# Remodelling a nanobody against a GFA family protein

The starting design is a 125-residue nanobody with no reliably predicted position on its target, a GFA family protein from Pseudomonadota. However plausible they look, all structures and binding effects here are computed, not measured.

Target sequence: MSYLQEGGCFCRNVRYKIKGEPVLQLFCFCSDCRMITGSDAWPGFMVRSSDFLCSLGIPKIYKKVSSEGRTVKQHFCKNCGSNLWGETEFGLISVGAGTLDNPDIFNPSNKVFTSGVPHWARVPENLESL

Starting nanobody: DVQLVESGGGLVNPGGSLRLSCAASGRTPRIIVMGWFRQAPGKEREFVVAIIIASPKDDAVSLEGRFTISRDNAKNTVYLQINSLRPEDTAVYYCASATRIRNPNGDKGEEKIYWGQGTLVTVSS

Computed backbone of the complex, before any changes:
């Protein structure tokens, strides 16, 4: 099995590997993503769960249940605090693009939840809103 | 409100194929993901396949290669093709659609998932 991309947390205690192309690349500007990142957006590099492998370490999981009873599992490093990826029920992993070893592979085409951003957010004009 | 209507279920022989369809109608918010789940008797509902509706192109996520999904944008319809059917594929198949709705205050995004009523697929043993 050949993996194309790798990444991990700041302290390198948690590592992952990704094979194949991402299925969606976006910025999410919702308030949950602001709180998770401490920034204006989550830079989501979304891949199929079958293309994703946590190859070293054990991340801590914060589990959030939506009002509809759906679960989002946010994975982060318990040692250094890096937020790494979110997991949802549709077989998708949203990798925080800043944790990629080669962050320049992140090439977003979409943005979401841009209407409620703080005034300092830098919302890309040329991305399609979802 | 979005209404999802599945069709195409029925009785099939092992090794056969079946094509399910799911038509979306009603007041439609921006739909981001459409897909299929299934629930066998006594089991929890499980993910089967989804199509992510995005720019510049849609993409698909599948439980395994026997399941493929396609979309007809003109009809707002997705199709699930199930090949090489096995008795363990017997289940009620549910269409699902996930969208993000705008919080009126713009502060928090909420994910809304719409479900169909289900269509029964029975694979004879």
């Amino acid at each position: 099995m050949s993996y194309l991309q790798e990444g991990g947390c700041f302290c390198r205690n948690v590592r992952y590997k990704i094979k194949g192309e991402p299925v969606l690349q976006l910025f999410c500007f919702c308030s949950d993503c602001r709180m998770i990142t401490g920034s204006d957006a989550w830079p989501g590099f979304m891949v199929r769960s079958s293309d994703f492998l946590c190859s070293l370490g054990i991340p801590k999981i914060y589990k959030k249940v939506s009002s509809e009873g759906r679960t989002v599992k946010q994975h982060f490093c318990k040692n250094c605090g890096s937020n790494l990826w979110g997991e949802t029920e549709f077989g998708l992993i949203s990798v925080g693009a800043g944790t990629l070893d080669n962050p320049d592979i992140f090439n977003p085409s979409n943005k979401v939840f841009t209407s409620g951003v703080p005034h300092w957010a830098r919302v890309p004009e040329n991305l399609e809103s979802l | 409100d979005v209404q999802l209507v599945e069709s195409g279920g029925g009785l099939v022989n092992p090794g056969g194929s079946l094509r399910l369809s799911c038509a979306a109608s009603g007041r439609t918010p921006r739909i981001i993901v459409m897909g299929w789940f299934r629930q066998a008797p006594g089991k929890e509902r499980e993910f089967v396949v989804a199509i992510i509706i995005a720019s510049p192109k849609d993409d698909a996520v599948s439980l395994e290669g026997r399941f493929t999904i396609s979309r007809d944008n003109a009809k707002n319809t997705v199709y699930l093709q199930i090949n090489s059917l096995r008795p363990e594929d017997t289940a009620v198949y549910y269409c699902a659609s996930a969208t993000r709705i705008r919080n009126p205050n713009g502060d928090k995004g909420e994910e809304k998932i719409y479900w169909g009523q289900g269509t029964l697929v029975t694979v004879s043993s």

Numbering runs sequentially along each chain rather than following an antibody scheme. Residues belong to the nanobody unless labelled as the target's. Each round modifies the best design so far, called the template.

## Round 1: p.Ala50Leu + p.Gly109Glu

Ala50 in CDR2 grows, and Gly109 in CDR3 gains an acidic side chain; neither has assignable contacts beforehand. Predicted affinity goes down. The variant also lacks a dependable pose, so contacts cannot explain the decline, and the template stays.

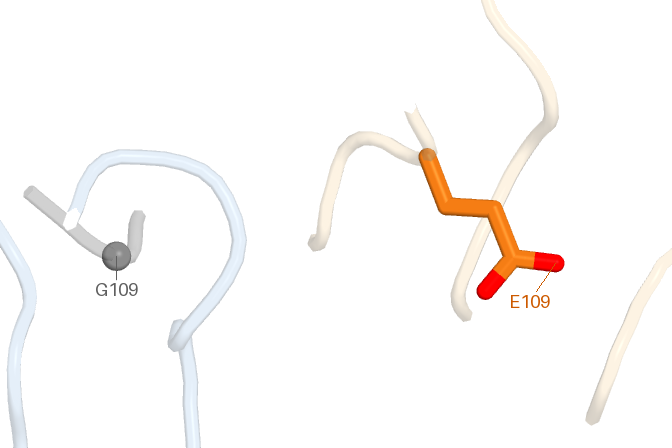
Close-up of p.Gly109Glu, old binder laid onto the new pose, with the old side chain gray and the new orange; target residues, otherwise blue, are too distant to appear. Each close-up shows one of several predicted models, with close polar atoms joined by dashes; the text goes by what most predictions agree on, which may be fewer bonds.

## Round 2: p.Arg30Trp + p.Ala50Val

Arg30 in CDR1 turns aromatic and Ala50 becomes branched, again with no known partners. The modelled grip on the target loosens. Without a trustworthy placement the cause remains open, and both substitutions are dropped.

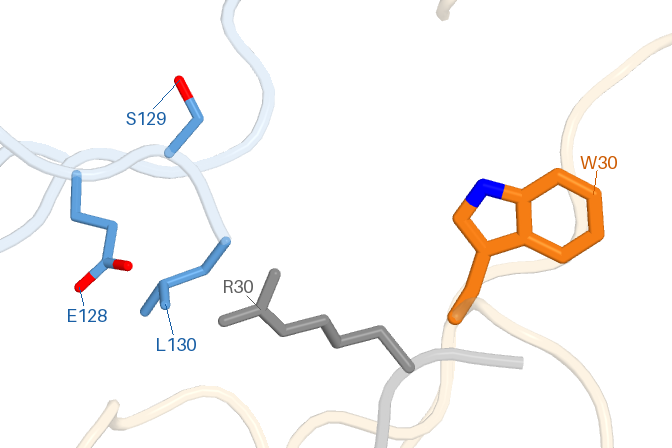
The p.Arg30Trp site with target Glu128, Ser129 and Leu130.

## Round 3: p.Arg30Lys + p.Arg100Lys + p.Arg102Lys + p.Glu110Arg

Three arginines of the unplaced template become lysines, keeping their charge, while Glu110 in CDR3 reverses its own. This set is likely detrimental to binding and is discarded. No convincing pose emerges to say why.

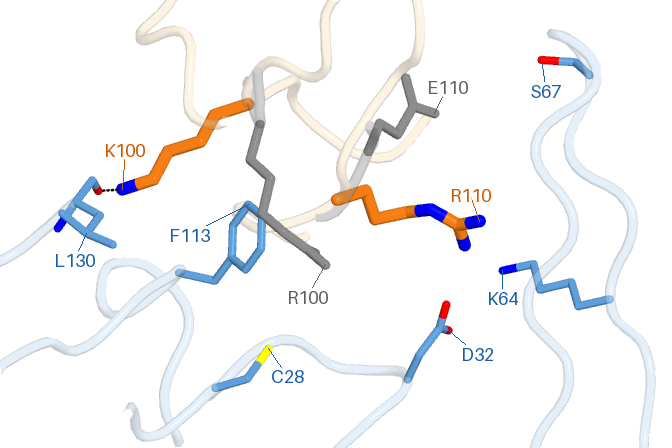
The p.Glu110Arg + p.Arg100Lys sites with target Cys28, Asp32, Lys64, Ser67, Phe113 and Leu130.

## Round 4: p.Ile52Arg + p.Ile101Tyr

Two isoleucines without established contacts change, to a cation in CDR2 and an aromatic in CDR3. The predicted outcome for binding is a decline. Placement is still too uncertain to suggest a reason, and the starting design remains the template.

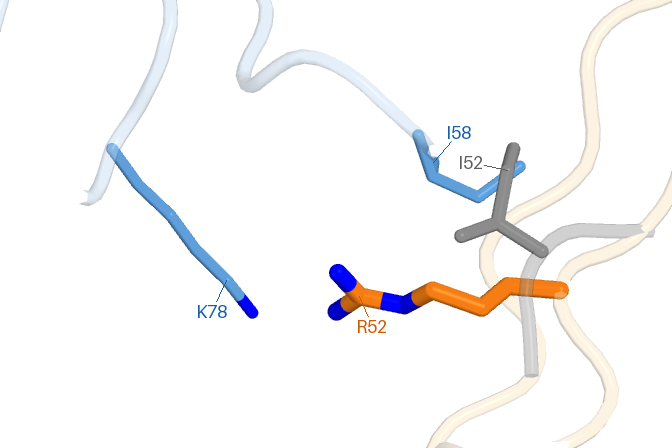
The p.Ile52Arg site with target Ile58 and Lys78, old binder laid onto the new pose.

## Round 5: p.Ser55Gly + p.Ala98Asn

Ser55 in CDR2 loses its side chain and Ala98 in CDR3 gains an amide; their previous partners are unknown. The prediction flags a possible affinity gain, and this variant becomes the template.

A credible pose now appears, with Asn98 resting against target Phe90 and Gly55 grazing target Val23 and Leu24. Glycine may let CDR2 settle closer while asparagine fills space beside the ring, but their contributions cannot be separated.

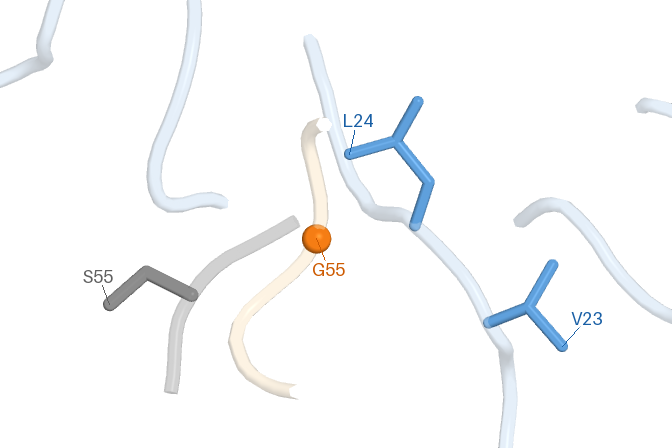
The p.Ser55Gly site with target Val23 and Leu24, old binder laid onto the new pose.

## Round 6: p.Arg30Leu + p.Gly35Gln + p.Asn98Arg + p.Arg102Lys

Arg30 forms a salt bridge with target Glu128, hydrogen-bonds to the backbone of target Ser129 and leans on target Leu130. Gly35 in CDR1 brushes target Phe90, Asn98 presses against it, and Arg102 has no lasting partner. Predicted affinity drops sharply, so the template stands.

The defined pose disappears. Losing the salt bridge and crowding target Phe90 with two longer side chains are both plausible causes.

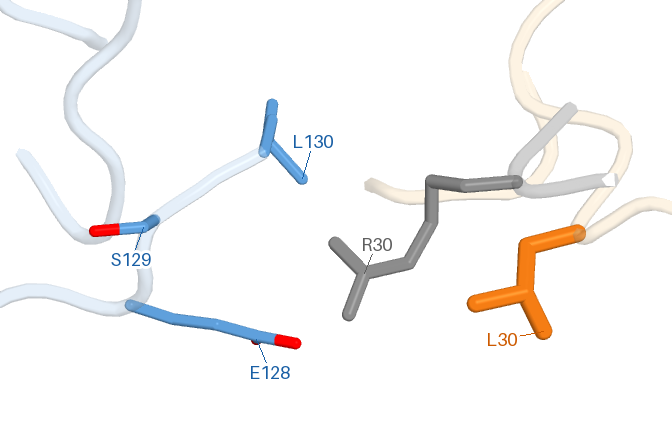
The p.Arg30Leu site with target Glu128, Ser129 and Leu130, variant laid onto the earlier pose.

## Round 7: p.Arg100Ile + p.Gly109Glu + p.Glu111Gly + p.Ile113Val

All four lie in CDR3. Arg100 touches target Leu130 and hydrogen-bonds to its backbone, while Gly109 skims target Phe113. Glu111 contacts that ring and forms a salt bridge with target Arg70, and Ile113 meets target Arg70, Glu89 and Phe90. The modelled grip tightens greatly, and all four enter the template.

Ile100 nestles against target Val112, Phe113 and Leu130, a hydrophobic patch suited to its hydrocarbon. Glu109 lies against target Phe113 and hydrogen-bonds to target Ser115 and the backbone of target Thr114 and Ser115. Gly111 bonds through its backbone to target Arg70, and Val113 retains target Arg70 and Phe90. Ile32 and Arg102 also pick up target Leu130.

The gain may be shared among these changes. Notice that p.Gly109Glu also belongs to the losing pair in round 1: a group's result is no verdict on each member.

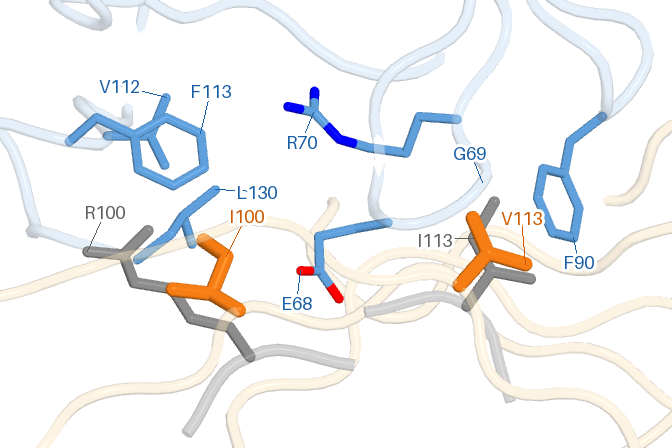
The p.Ile113Val + p.Arg100Ile sites with target residues including Arg70, Phe90, Val112, Phe113 and Leu130.

## Round 8: p.Ile100Leu + p.Glu109Asp

Ile100, on the hydrophobic patch, becomes its isomer, and Glu109, bonded to target Thr114 and Ser115, shortens by one carbon. The pair is predicted to be strongly detrimental to binding and is dropped.

Leu100 misses target Val112, Asp109 makes only a bond from its own backbone to target Ser115, and Ile32 and Arg102 release target Leu130. Shape and reach seem to matter even when chemistry is conserved.

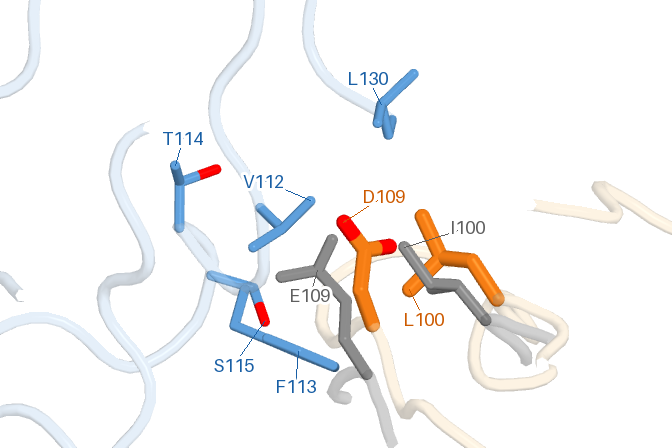
The p.Glu109Asp + p.Ile100Leu sites with target Val112, Phe113, Thr114, Ser115 and Leu130.

## Round 9: p.Asp59Val + p.Gly111Arg

Asp59 in CDR2 touches target Val23 and pairs with target Arg48, while Gly111 bonds to target Arg70. With valine and arginine in their places, the computed outcome is a decline in binding, and neither is kept.

Val59 holds target Val23 but loses the salt bridge. Arg111 contacts target Phe113 and Arg70, bringing two positive charges together. Both changes probably carry an electrostatic cost, and contacts elsewhere with target Gly91 and Leu130 are disturbed.

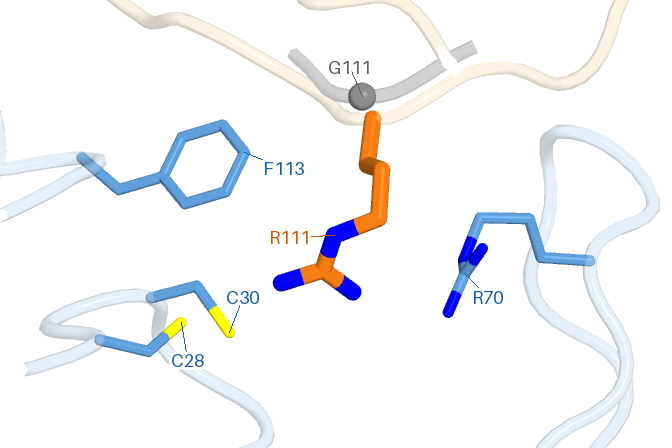
The p.Gly111Arg site with target Cys28, Cys30, Arg70 and Phe113.

## Round 10: p.Ile100Tyr + p.Glu110Asp

Tyrosine replaces Ile100 on the hydrophobic patch, and aspartate replaces Glu110, which lies against the similarly charged target Glu68. The prediction flags a possible large affinity loss, leaving the template unchanged.

Tyr100 keeps only target Leu130, and Glu109 loses hydrogen bonds to target Ser115. Asp110 hardly reaches target Glu68. Any relief of repulsion appears outweighed, perhaps because the bulky ring displaces CDR3.

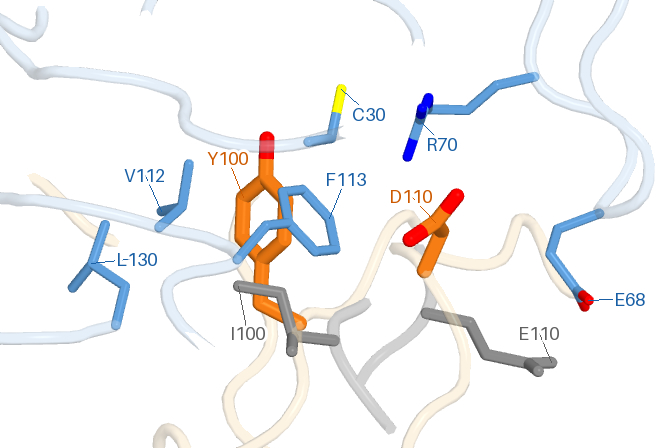
The p.Ile100Tyr + p.Glu110Asp sites with target Cys30, Glu68, Arg70, Val112, Phe113 and Leu130.

## Round 11: p.Arg30Gln + p.Gly35Ala + p.Arg102Leu + p.Glu109Asp

Arg30 pairs with target Glu128, Gly35 brushes target Phe90, Arg102 bonds to the backbone of target Leu130, and Glu109 holds target Phe113 through Ser115. Predicted affinity falls steeply, and the set is rejected.

The nanobody shifts. Gln30 lacks the salt bridge, Leu102 finds no stable partner, and Asp109 bonds to target Ser67 instead. Ala35 meets target Phe90, but Ala50 and Ala96 leave it. Removing several polar anchors together may explain the loss.

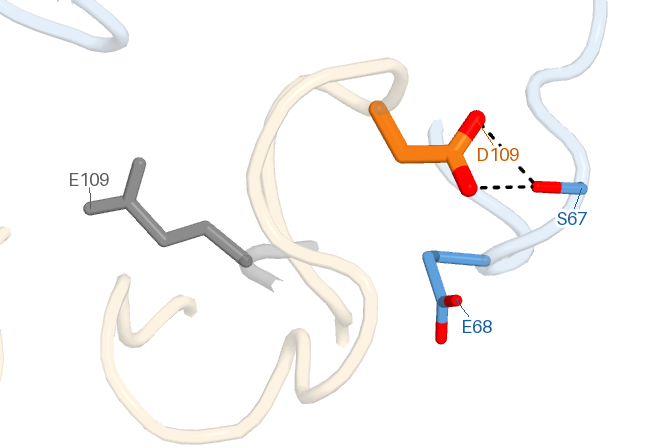
The p.Glu109Asp site with target Ser67 and Glu68, old binder laid onto the new pose.

## Round 12: p.Gly35Met + p.Arg102Tyr

Methionine replaces Gly35 beside target Phe90, and tyrosine replaces Arg102, which bonds to target Leu130. The modelled grip loosens severely, so the template stays.

The variant cannot be placed reliably. Methionine may take space that target Phe90 needs, although losing the arginine could also contribute.

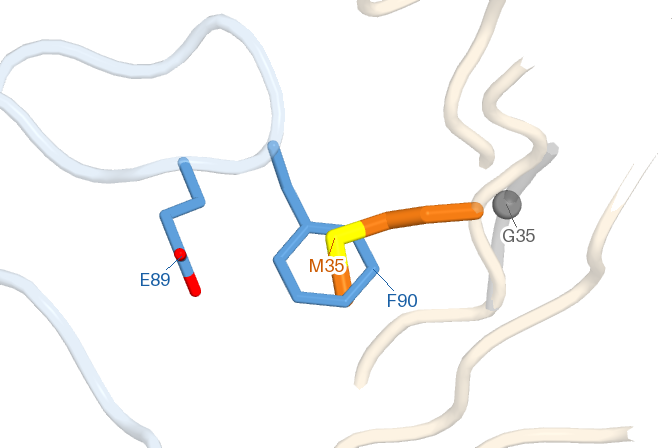
The p.Gly35Met site with target Glu89 and Phe90, variant laid onto the earlier pose.

## Round 13: p.Ile32Leu + p.Gly111Glu

Ile32 in CDR1, resting on target Leu130, becomes leucine, and Gly111, bonded to target Arg70, reverts to glutamate. The pair is expected to be detrimental to binding and is set aside.

Leu32 keeps its partner, and Glu111 restores the salt bridge with target Arg70. However, Arg102 and Glu109 lose their bonds to the backbone of target Leu130 and Thr114, respectively. An attractive charge pair may not repay disruption elsewhere in the loop.

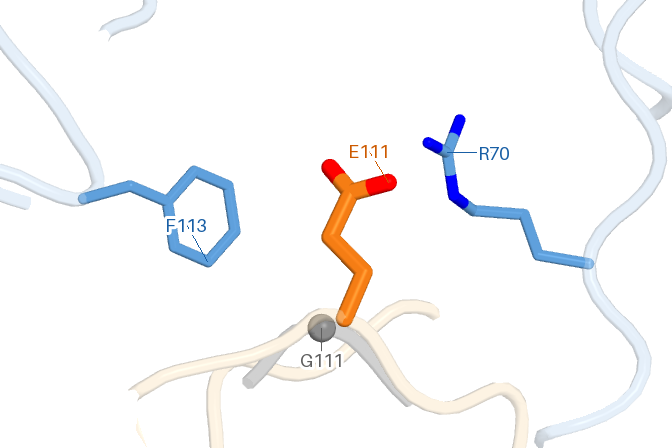
The p.Gly111Glu site with target Arg70 and Phe113.

## Round 14: p.Thr28Ile + p.Ile52Val

Thr28 in CDR1, with no persistent contact, becomes hydrophobic, and Ile52, against target Val23 and Leu92, loses one carbon. The predicted outcome for binding is an improvement, and both join the template.

Ile28 remains unengaged and Val52 keeps the same partners, while Ile32 leaves target Leu130 and Lys112 loses its salt bridge with target Glu68. Valine might fit more comfortably, but the contacts do not explain the gain.

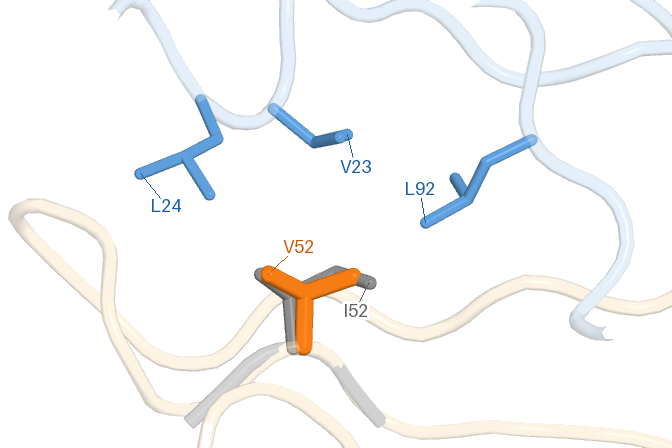
The p.Ile52Val site with target Val23, Leu24 and Leu92.

## Round 15: p.Asp59Ile + p.Ala96Leu

Asp59 contacts target Val23 and pairs with target Arg48, while Ala96 in CDR3 sits against target Phe90. The prediction flags a possible major affinity loss for their replacements, and neither is retained.

Ile59 keeps target Val23 but forfeits the salt bridge, echoing round 9. Leu96 still touches target Phe90, but Ala50 no longer does, suggesting that extra bulk disturbs the ring's seating.

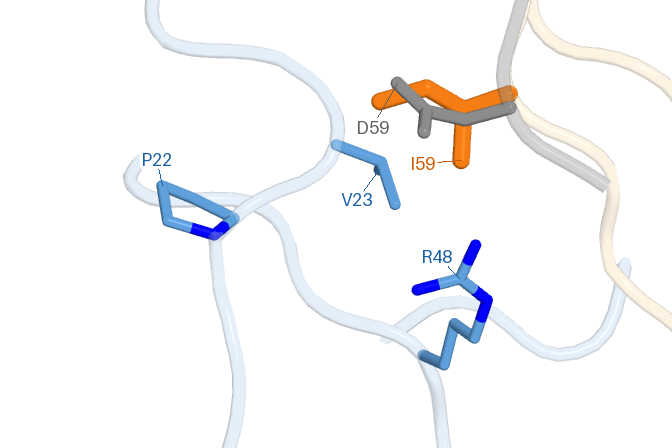
The p.Asp59Ile site with target Pro22, Val23 and Arg48.

## Round 16: p.Arg30Trp + p.Gly35Leu + p.Ala54Ser + p.Asn98Val

Arg30 holds target Glu128 through Leu130, Gly35 and Asn98 border target Phe90, and Ala54 in CDR2 touches target Leu24 and Leu130. Predicted affinity goes far down, and the template stands.

The pose moves, leaving Trp30, Leu35 and Val98 without steady partners and Ser54 with only glancing ones. Val33 and framework Phe47 abandon target Phe90, with Phe47 turning to target Val23 and Arg48. Crowding at position 35 and the missing Arg30 salt bridge are again reasonable suspects.

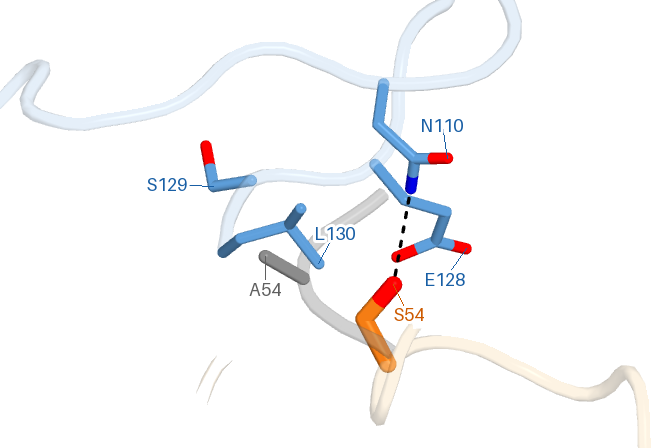
The p.Ala54Ser site with target Asn110, Glu128, Ser129 and Leu130, old binder laid onto the new pose.

## The resulting design and what the target wants

The best design is the round 14 template, which carries the substitutions of rounds 5, 7 and 14. It has a confidently modelled interface and is predicted to bind far better than the start.

Final nanobody: DVQLVESGGGLVNPGGSLRLSCAASGRIPRIIVMGWFRQAPGKEREFVVAIVIAGPKDDAVSLEGRFTISRDNAKNTVYLQINSLRPEDTAVYYCASNTIIRNPNGDKEEGKVYWGQGTLVTVSS

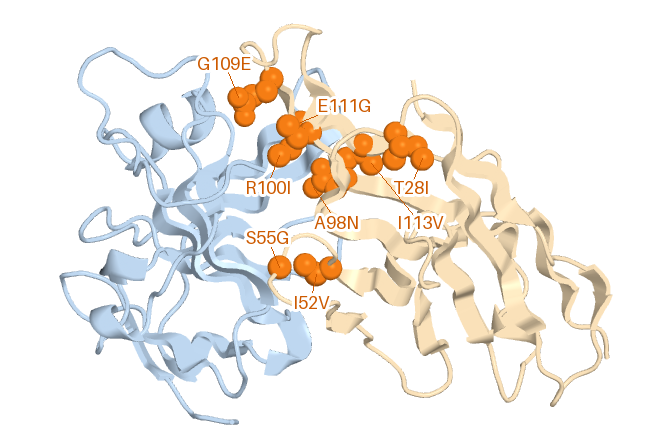
The whole final complex, with the target pale blue, the binder pale orange and side chains that differ from the start as orange spheres.

The predictions favor a snug, largely hydrophobic seat for target Phe90, built from Val33, framework Phe37 and Phe47, Ala50, Ala96, Asn98 and Val113. Compact Val52 and Ala54 cover target Val23, Leu24 and Leu92. At position 100, isoleucine spans target Val112, Phe113 and Leu130 more fully than leucine, tyrosine or arginine.

Around that core, they favor polar anchors with suitable charge and reach: Arg30 for target Glu128, Asp59 for target Arg48, Arg102 for the backbone of target Leu130, and glutamate rather than aspartate at 109 for target Phe113 through Ser115. Glycine at 111 fares better than either charged alternative.

No substitution is tested alone, so each preference is an inference. With that caution, the predictions argue against enlarging Gly35 or Ala96, placing positive charge beside target Arg70, and trading the polar anchors for shorter or hydrophobic side chains.